# Refining a Minibinder Against Streptomyces Levansucrase, One Design at a Time

The target was levansucrase from Streptomyces, possibly a single domain of it.

Target sequence: MTQQPMNSAPSADKATEYLEAVRGRMRADGCSLTKTTWGDHQVVLGSRSDRKLRWMATKAELFVFAAVVPEVDVRVLAGFTEWAMAFARSARGGVIGARNAASVLPALISGSVQPEAVDWAAADARLLGATVIGRPVTVETAFKGSARVTLHRGRSMYGGMFTGHVLEKAARYFP

Starting binder: MKTFEELVVDPLADRYHKFVFLFDKGFKEAKKNKTVDEKKVFKTFQKIEDRMEDVFDLLEEIVDAEN

A model of the two together, with the target as the first chain:
Amino acid sequence: MTQQPMNSAPSADKATEYLEAVRGRMRADGCSLTKTTWGDHQVVLGSRSDRKLRWMATKAELFVFAAVVPEVDVRVLAGFTEWAMAFARSARGGVIGARNAASVLPALISGSVQPEAVDWAAADARLLGATVIGRPVTVETAFKGSARVTLHRGRSMYGGMFTGHVLEKAARYFP
Amino acid sequence: MKTFEELVVDPLADRYHKFVFLFDKGFKEAKKNKTVDEKKVFKTFQKIEDRMEDVFDLLEEIVDAEN
Repeated sequence: MTQQPMNSAPSADKATEYLEAVRGRMRADGCSLTKTTWGDHQVVLGSRSDRKLRWMATKAELFVFAAVVPEVDVRVLAGFTEWAMAFARSARGGVIGARNAASVLPALISGSVQPEAVDWAAADARLLGATVIGRPVTVETAFKGSARVTLHRGRSMYGGMFTGHVLEKAARYFP
Repeated sequence: MKTFEELVVDPLADRYHKFVFLFDKGFKEAKKNKTVDEKKVFKTFQKIEDRMEDVFDLLEEIVDAEN
């Protein structure tokens, strides 16, 4: 072989390395891990369930969806978020009177993240009814030699009591 | 044998969950009819939730005293 490899591979490698590290952090923190697909993208799904009396005895489910994509724009982030939240609603269970709530971190990891997608992720938590709260996450790898992680950090209208828990887990899984 | 948590805390939590469901249903209708200040409702519901967290923190003190 006489040709030098092109440097375009390092950003894809960085995103894949980041995703593998996210999987490891979720496993170490006791999440159940599985894989699924969205379109032609492989998606890592981490889930956990926690219950505290101070949460009005509510079972708080956390679903973390993480995927590497070539580029994050608003369209792909919004579509992934909508899909992940619908998935979480279905997976949550439908027992009437059940005290559960689902938080969703739909994370897209890429070397290329559009500024508008960063703004969209930072702007608000997303709601599907009163019981599924999504916080879209963008991870821009190789940003100033590191990763830039963006999500909304304010309280949601519903499920605000879970905000500290969800943000602590987001920081742990997506440093 | 039923505990204080089972007799009091659990039923109250169930009722709060139903309250949130009805609140959201009514808020969506009020938004569609443009009869409500959405920002005011958002902020006020956050205060309601803070108060309910405080209520359940106090209930937890009773539960912890029994253990």

Every structure and every binding outcome below was computed, not measured.

## 1. A13W, Y16M and E49T

The starting binder served as the first baseline. On its helix 1, A13 lay against the target's R99 and Y16 against the target's M56. On helix 2, E49 formed a salt bridge with R155, hydrogen-bonded to the backbone of G159 and G160, and rested on G159. The swaps put a large aromatic at 13, a flexible thioether at 16 and a short, neutral side chain at 49.

Should A13W, Y16M and E49T be made together, the prediction was that recognition of the target would deteriorate. The baseline stayed as it was. The model could not place this design reliably, so its new contacts are unknown. One plausible factor was E49T, which removed a negative charge facing R155.

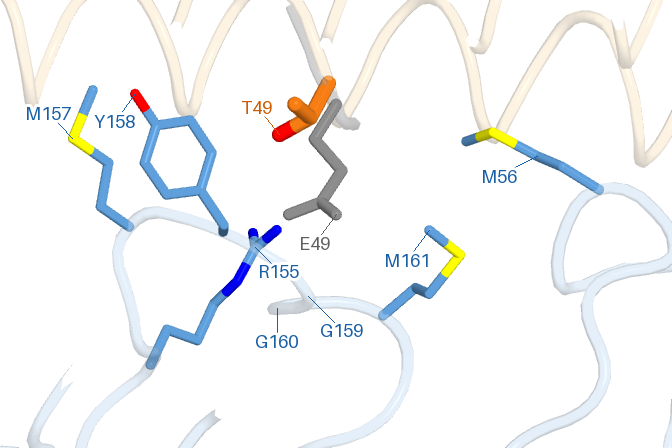
Close-up of E49T laid onto the earlier design's pose, with the old side chain gray, the new one orange and target residues including R155, G159 and G160 blue. The close-ups each come from a single predicted structure, whose polar contacts are dashed; only those that persist from model to model count as bonds in the text.

## 2. E5K, D14A and D24L

All three swaps fell on helix 1. E5 made a salt bridge with the target's R51 and touched L53. D14 made one with R99. D24 hydrogen-bonded to Y158 and also lay against A130. Each swap removed an acid, and E5K reversed the charge.

The binder bearing E5K, D14A and D24L was predicted to engage the target less tightly than the baseline did, and it was set aside. No trustworthy pose came with it. Charge offers a likely reason: K5 would repel R51, and A14 could not pair with R99.

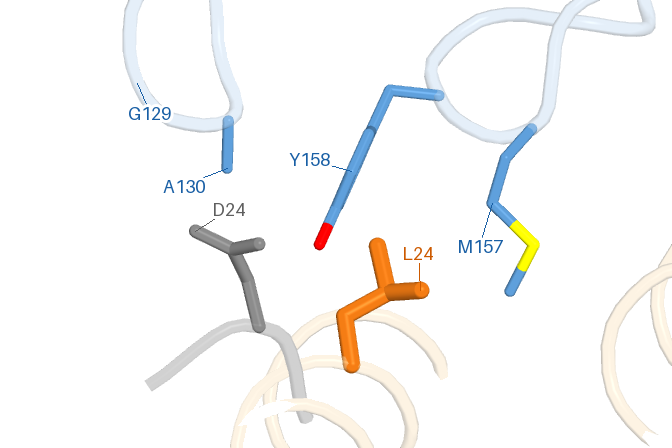
Close-up of D24L, with the target's A130, M157 and Y158 among the residues drawn.

## 3. V41I, E53D and F56I

These swaps were on helix 2. V41 only grazed the target's M157, and E53 had slight contact with R54, M56 and M161. F56 sat firmly against M56. V41I added a little bulk, E53D shortened an acid, and F56I traded an aromatic ring for a smaller aliphatic group.

The V41I, E53D and F56I variant was thought to leave this binder less able to bind the target, so the baseline did not change. Its pose was too uncertain to read contacts from. Losing the ring at 56 may have mattered, since isoleucine offers less surface to M56.

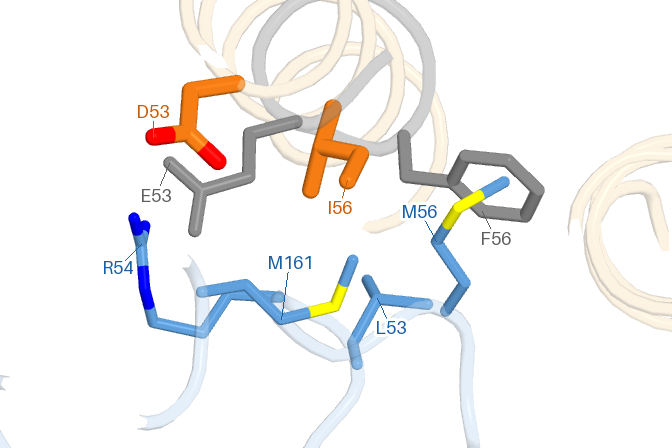
Close-up of E53D and F56I, with the target's L53, R54, M56 and M161 drawn.

## 4. H17L and E53M

H17, on helix 1, made only marginal contact with the target's A98. E53, on helix 2, still had its slight contact with R54, M56 and M161. Both swaps replaced a polar side chain with a greasy one.

Note on H17L with E53M: predicted binding went up. Both swaps were carried into the new baseline.

L17 now lay along R99, and M53 sat against M161. Elsewhere, F21 reached A130 and Q46 reached R155, while E49 exchanged its contacts with G159 for a hydrogen bond to the backbone of M161. The likely gain was hydrophobic surface where the old side chains had done little, though the two swaps were not tested apart.

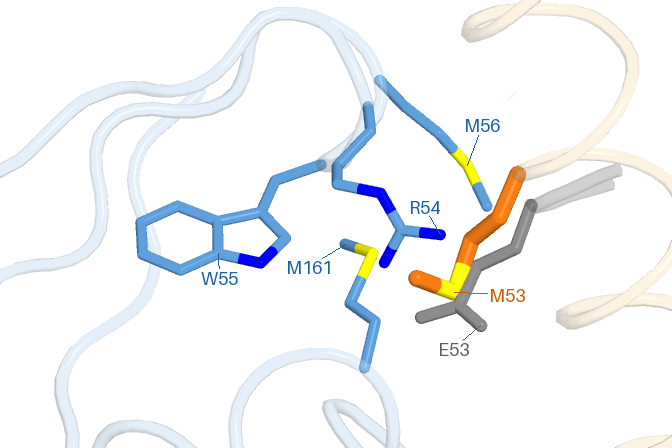
Close-up of E53M, with the target's R54, W55, M56 and M161 drawn.

## 5. D24R, F42K and Q46F

D24, on helix 1, hydrogen-bonded to the target's Y158 and lay against it. On helix 2, F42 covered S156 and M157, and Q46 touched R155. The swaps turned an acid into a base, an aromatic into a base, and an amide into an aromatic.

The binder with D24R, F42K and Q46F was predicted to outbind the baseline, and it became the next one.

R24 hydrogen-bonded to the backbone of M157 and lay against both M157 and Y158. K42 kept M157 but not S156, while F46 spread over R155, S156 and M157. M53 gained R54 and M56, and A13 gained M56. V20 lost Y158, and F21 lost its contacts with A130 and T131. The broader reach of R24 and F46 probably helped, but the share of each swap is unknown.

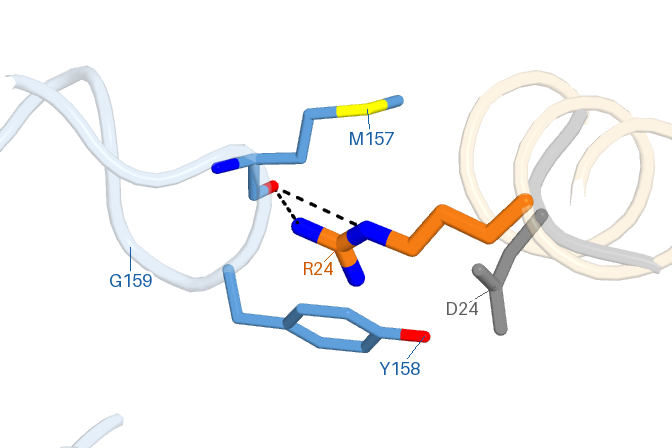
Close-up of D24R, with the old binder laid onto the new pose and the target's M157, Y158 and G159 drawn.

## 6. E5L, V9A and F46N

On helix 1, E5 paired with the target's R51 and V9 lay on L53. On helix 2, the recently introduced F46 covered R155, S156 and M157. The swaps made position 5 greasy, trimmed position 9 and made position 46 small and polar.

Should E5L, V9A and F46N be made, recognition of the target was predicted to deteriorate greatly. The baseline stood.

L5 gave up R51 for L53, A9 had only faint contact with L53, and N46 kept R155 alone. R24 lost its hydrogen bond and contact with M157, and K42 left M157 too. The combined loss of hydrophobic surface and of a charge pair is a reasonable explanation.

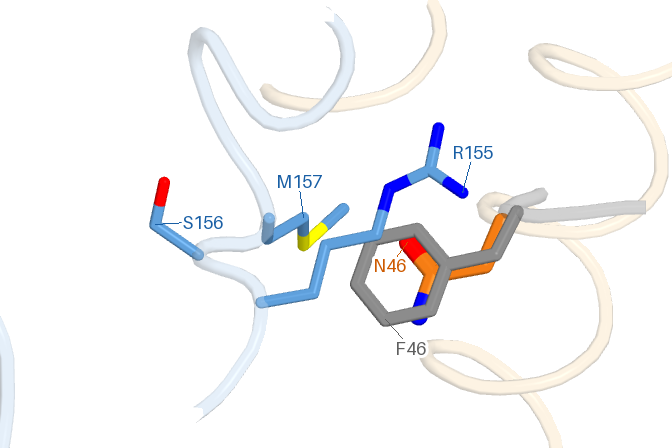
Close-up of F46N, with the target's R155, S156 and M157 drawn.

## 7. D14Y and F45M

D14, on helix 1, formed its salt bridge with the target's R99. F45, on helix 2, lay against M157. One swap replaced an acid with a neutral aromatic, the other an aromatic with a flexible chain.

The binder bearing D14Y and F45M was predicted to engage the target far less tightly than the baseline did, and was dropped.

Y14 found no lasting partner, while M45 stayed on M157. A13 lost R99, R24 lost M157, and M53 lost M56. The missing negative charge opposite R99 probably contributed.

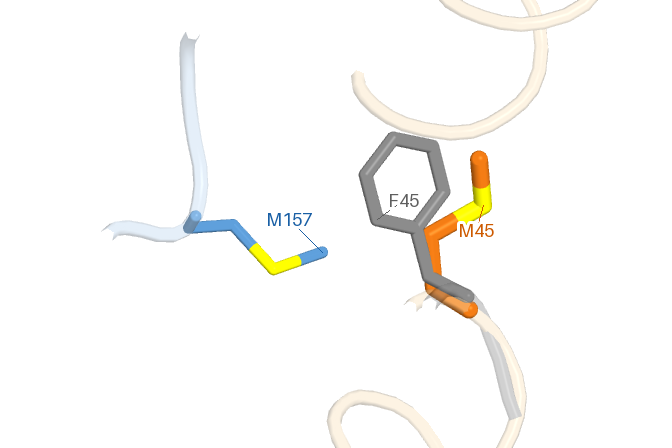
Close-up of F45M, with the target's M157 drawn.

## 8. D50Q, L59V and V63T

All three positions were on helix 2. D50 formed a salt bridge with the target's R155, L59 brushed L53, and V63 sat against L53. The swaps neutralized an acid, shortened an aliphatic chain and made another side chain partly polar.

The D50Q, L59V and V63T variant was thought to leave this binder much less able to bind the target. The baseline was kept.

Q50 made only weak contact with R54 and R155, while V59 and T63 had no stable target contact. F56 also lost R54. Glutamine carries no charge to pair with R155, which may explain part of the drop.

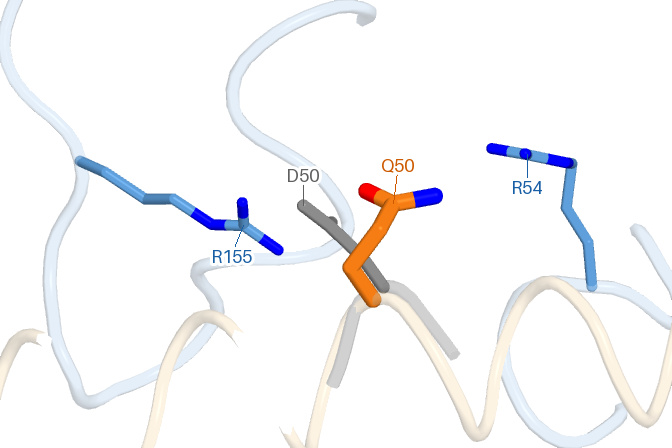
Close-up of D50Q, with the target's R54 and R155 drawn.

## 9. R24V, M52R and D57S

On helix 1, R24 hydrogen-bonded to the backbone of the target's M157 and touched M157 and Y158. On helix 2, M52 lay against M56, and D57 paired with R54. The swaps removed a charge at 24, added one at 52 and removed another at 57.

Note on R24V, M52R and D57S: predicted binding went down, and none was kept.

V24 still touched M157 and Y158 but had lost the hydrogen bond. R52 stayed on M56, and S57 hydrogen-bonded to R54 in place of the salt bridge. Weaker polar pairing at 24 and 57 is a likely reason.

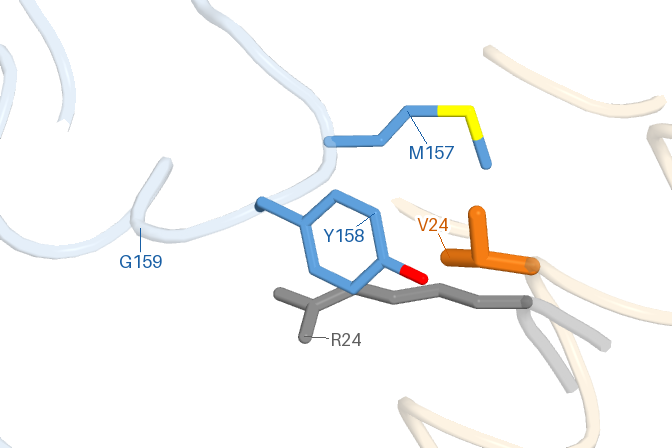
Close-up of R24V, with the target's M157, Y158 and G159 drawn.

## 10. R24F and F27P

Both swaps were on helix 1. R24 had the contacts just described, and F27 lay against the target's M157. R24F replaced a base with an aromatic, and F27P placed a proline within the helix.

The binder with R24F and F27P was predicted to underperform the baseline, which remained in place.

F24 touched only M157, and P27 made no steady contact. F23 and F45 lost M157 as well. Proline tends to disrupt helices, which could account for the wider losses.

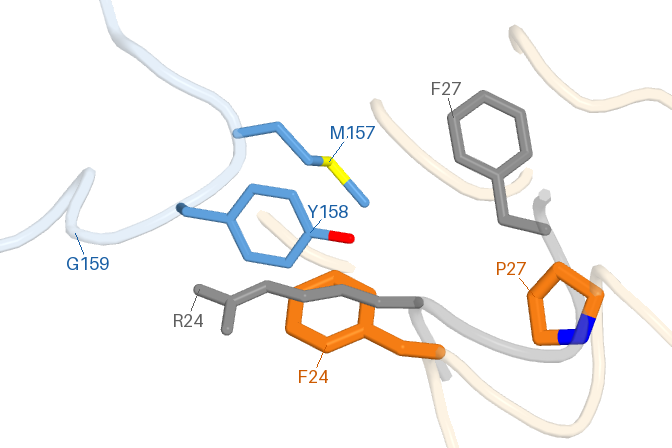
Close-up of R24F and F27P, with the target's M157, Y158 and G159 drawn.

## 11. D14E, Y16F and E60Y

D14 paired with the target's R99, and Y16 lay against M56, both from helix 1. E60, on helix 2, rested on L53. D14E kept the charge on a longer chain, Y16F removed only a hydroxyl, and E60Y replaced an acid with a bulky aromatic.

Should D14E, Y16F and E60Y be made, recognition of the target was predicted to deteriorate greatly, so the baseline held. With no dependable pose, the contacts do not explain the size of the drop.

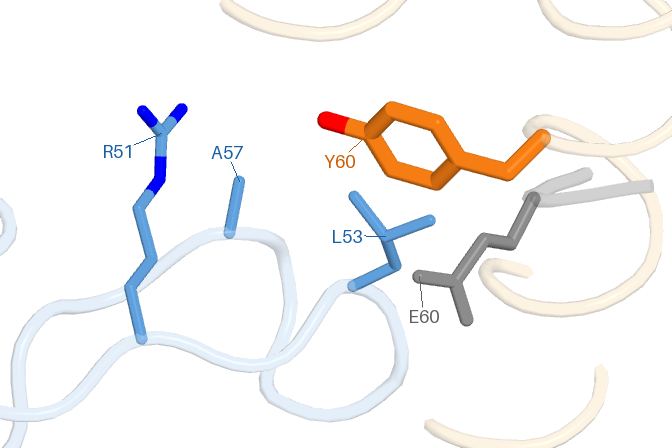
Close-up of E60Y, with the target's R51, L53 and A57 drawn.

## 12. M53N and E60Q

Both positions were on helix 2. M53 touched the target's R54, M56 and M161, and E60 rested on L53. M53N brought in a shorter, polar side chain, while E60Q removed a charge with little change in size.

The binder bearing M53N and E60Q was predicted to engage the target far less tightly than the baseline did. Neither swap was adopted.

N53 hydrogen-bonded to the backbone of R54 but gave up its other contacts, whereas Q60 stayed on L53. The loss of hydrophobic surface at 53 is the likelier cause.

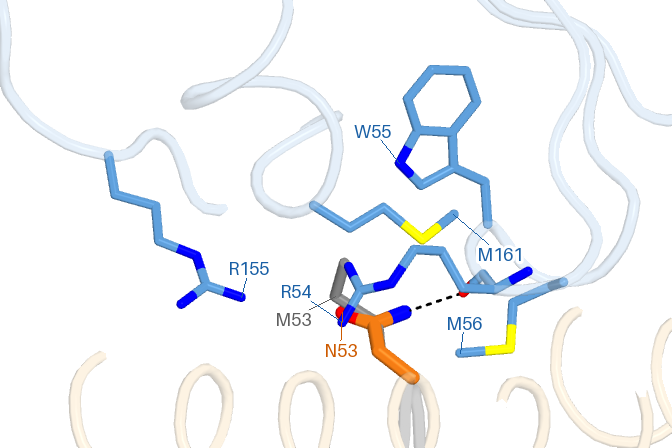
Close-up of M53N, with the target's R54, M56 and M161 among the residues drawn.

## 13. F45M and E60M

On helix 2, F45 lay against the target's M157 and E60 against L53. F45M was tried here with a different partner, E60M, which replaced an acid with a greasy chain.

The F45M and E60M variant was thought to leave this binder much less able to bind the target, and the baseline was unchanged. The model settled on no reliable pose. Loss of the aromatic ring at 45 may have contributed, as it may have in design 7.

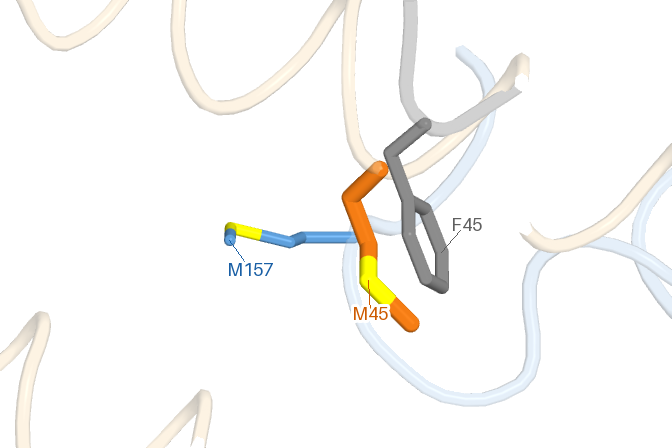
Close-up of F45M, with the target's M157 drawn.

## 14. Y16S, F27Y and E60Q

On helix 1, Y16 touched the target's M56 and F27 touched M157. On helix 2, E60 touched L53. Y16S cut a large aromatic down to a small polar group, F27Y added a hydroxyl to a ring, and E60Q removed a charge.

Note on Y16S, F27Y and E60Q: predicted binding went up, and all three entered the baseline.

Each new side chain kept its predecessor's partner. L17 and V20 both gained M56, while E49 lost its hydrogen bond to the backbone of M161 and M53 lost M56. The smaller S16 may have left room for its neighbors to reach M56, but the swaps were not separated.

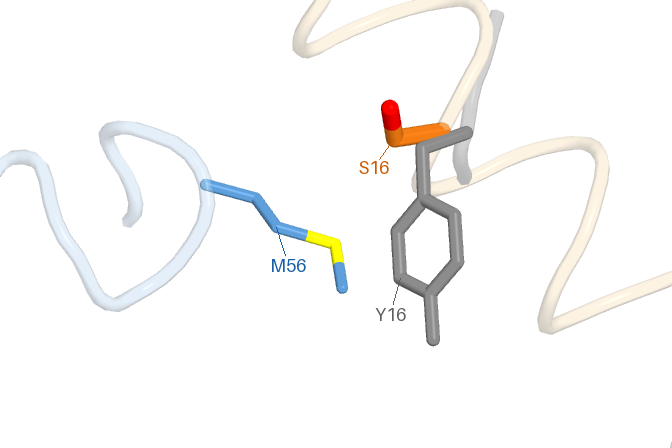
Close-up of Y16S, with the target's M56 drawn.

## 15. M53E and L59F

Both swaps were on helix 2. M53 touched the target's R54 and M161, and L59 only skimmed L53. M53E introduced an acid near an arginine, and L59F a larger, aromatic side chain.

The binder with M53E and L59F was predicted to underperform the baseline, and neither swap was kept.

E53 held both contacts and added a salt bridge with R54, and D10 gained one with R51. F59 did no more than L59 had. R24 lost M157 and E49 lost G160, but the contacts do not clearly explain the result.

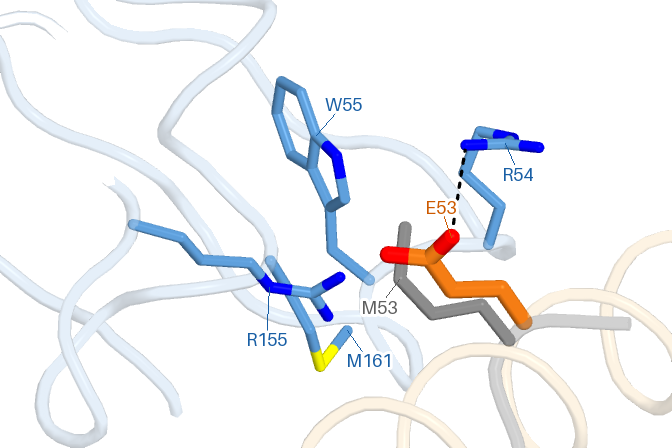
Close-up of M53E, with the target's R54, W55, R155 and M161 drawn.

## The best design

The baseline from design 14 was the overall best, predicted to bind far better than the starting binder. It carried Y16S, H17L, D24R, F27Y, F42K, Q46F, E53M and E60Q.

Final binder: MKTFEELVVDPLADRSLKFVFLFRKGYKEAKKNKTVDEKKVKKTFFKIEDRMMDVFDLLQEIVDAEN

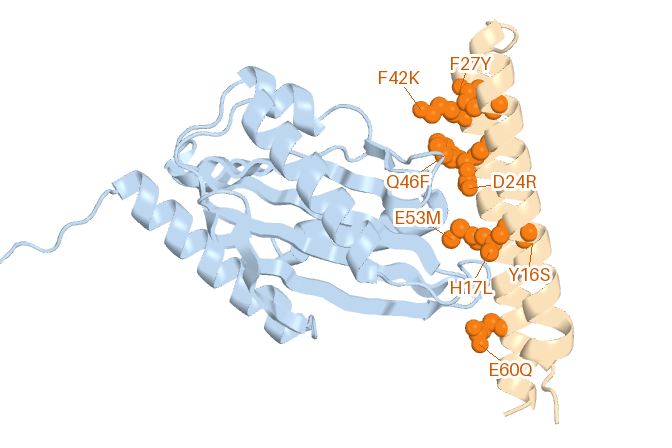
The whole final complex, with the target pale blue, the binder pale orange and the side chains that differ from the start shown as orange spheres.

## What this target wants from a binder

The predictions favor acids opposite the target's arginines: E5 for R51, D10 and D14 for R99, E49 and D50 for R155, and D57 for R54. Every design that changed 5, 14, 49, 50 or 57 was predicted to be worse, including the one with D14E, though always alongside other swaps. An acid is not needed everywhere, since D24R and E60Q both belonged to improved designs.

Around the target's M157, they favor aromatics at 23, 27, 45 and 46, with R24 adding a hydrogen bond to the backbone. Tyrosine suited position 27 within its group of swaps, while proline there is best avoided. Methionine at 45 appeared in two much weaker designs, and asparagine at 46 in another. At 24, leucine, valine and phenylalanine all appeared in weaker designs.

Around M56, L53 and M161, they favor hydrophobic cover from V9, L17, V20, M52, M53, F56 and V63. Methionine at 53 arrived with an improvement, while aspartate, asparagine and glutamate there came with declines. Position 16 is better kept small: serine was part of an improved design, while methionine and phenylalanine were not. At 60, glutamine looks acceptable, while tyrosine and methionine came with large predicted losses.

Because swaps were always made in groups, these are leanings rather than rules, and single-swap tests would be needed to separate their effects.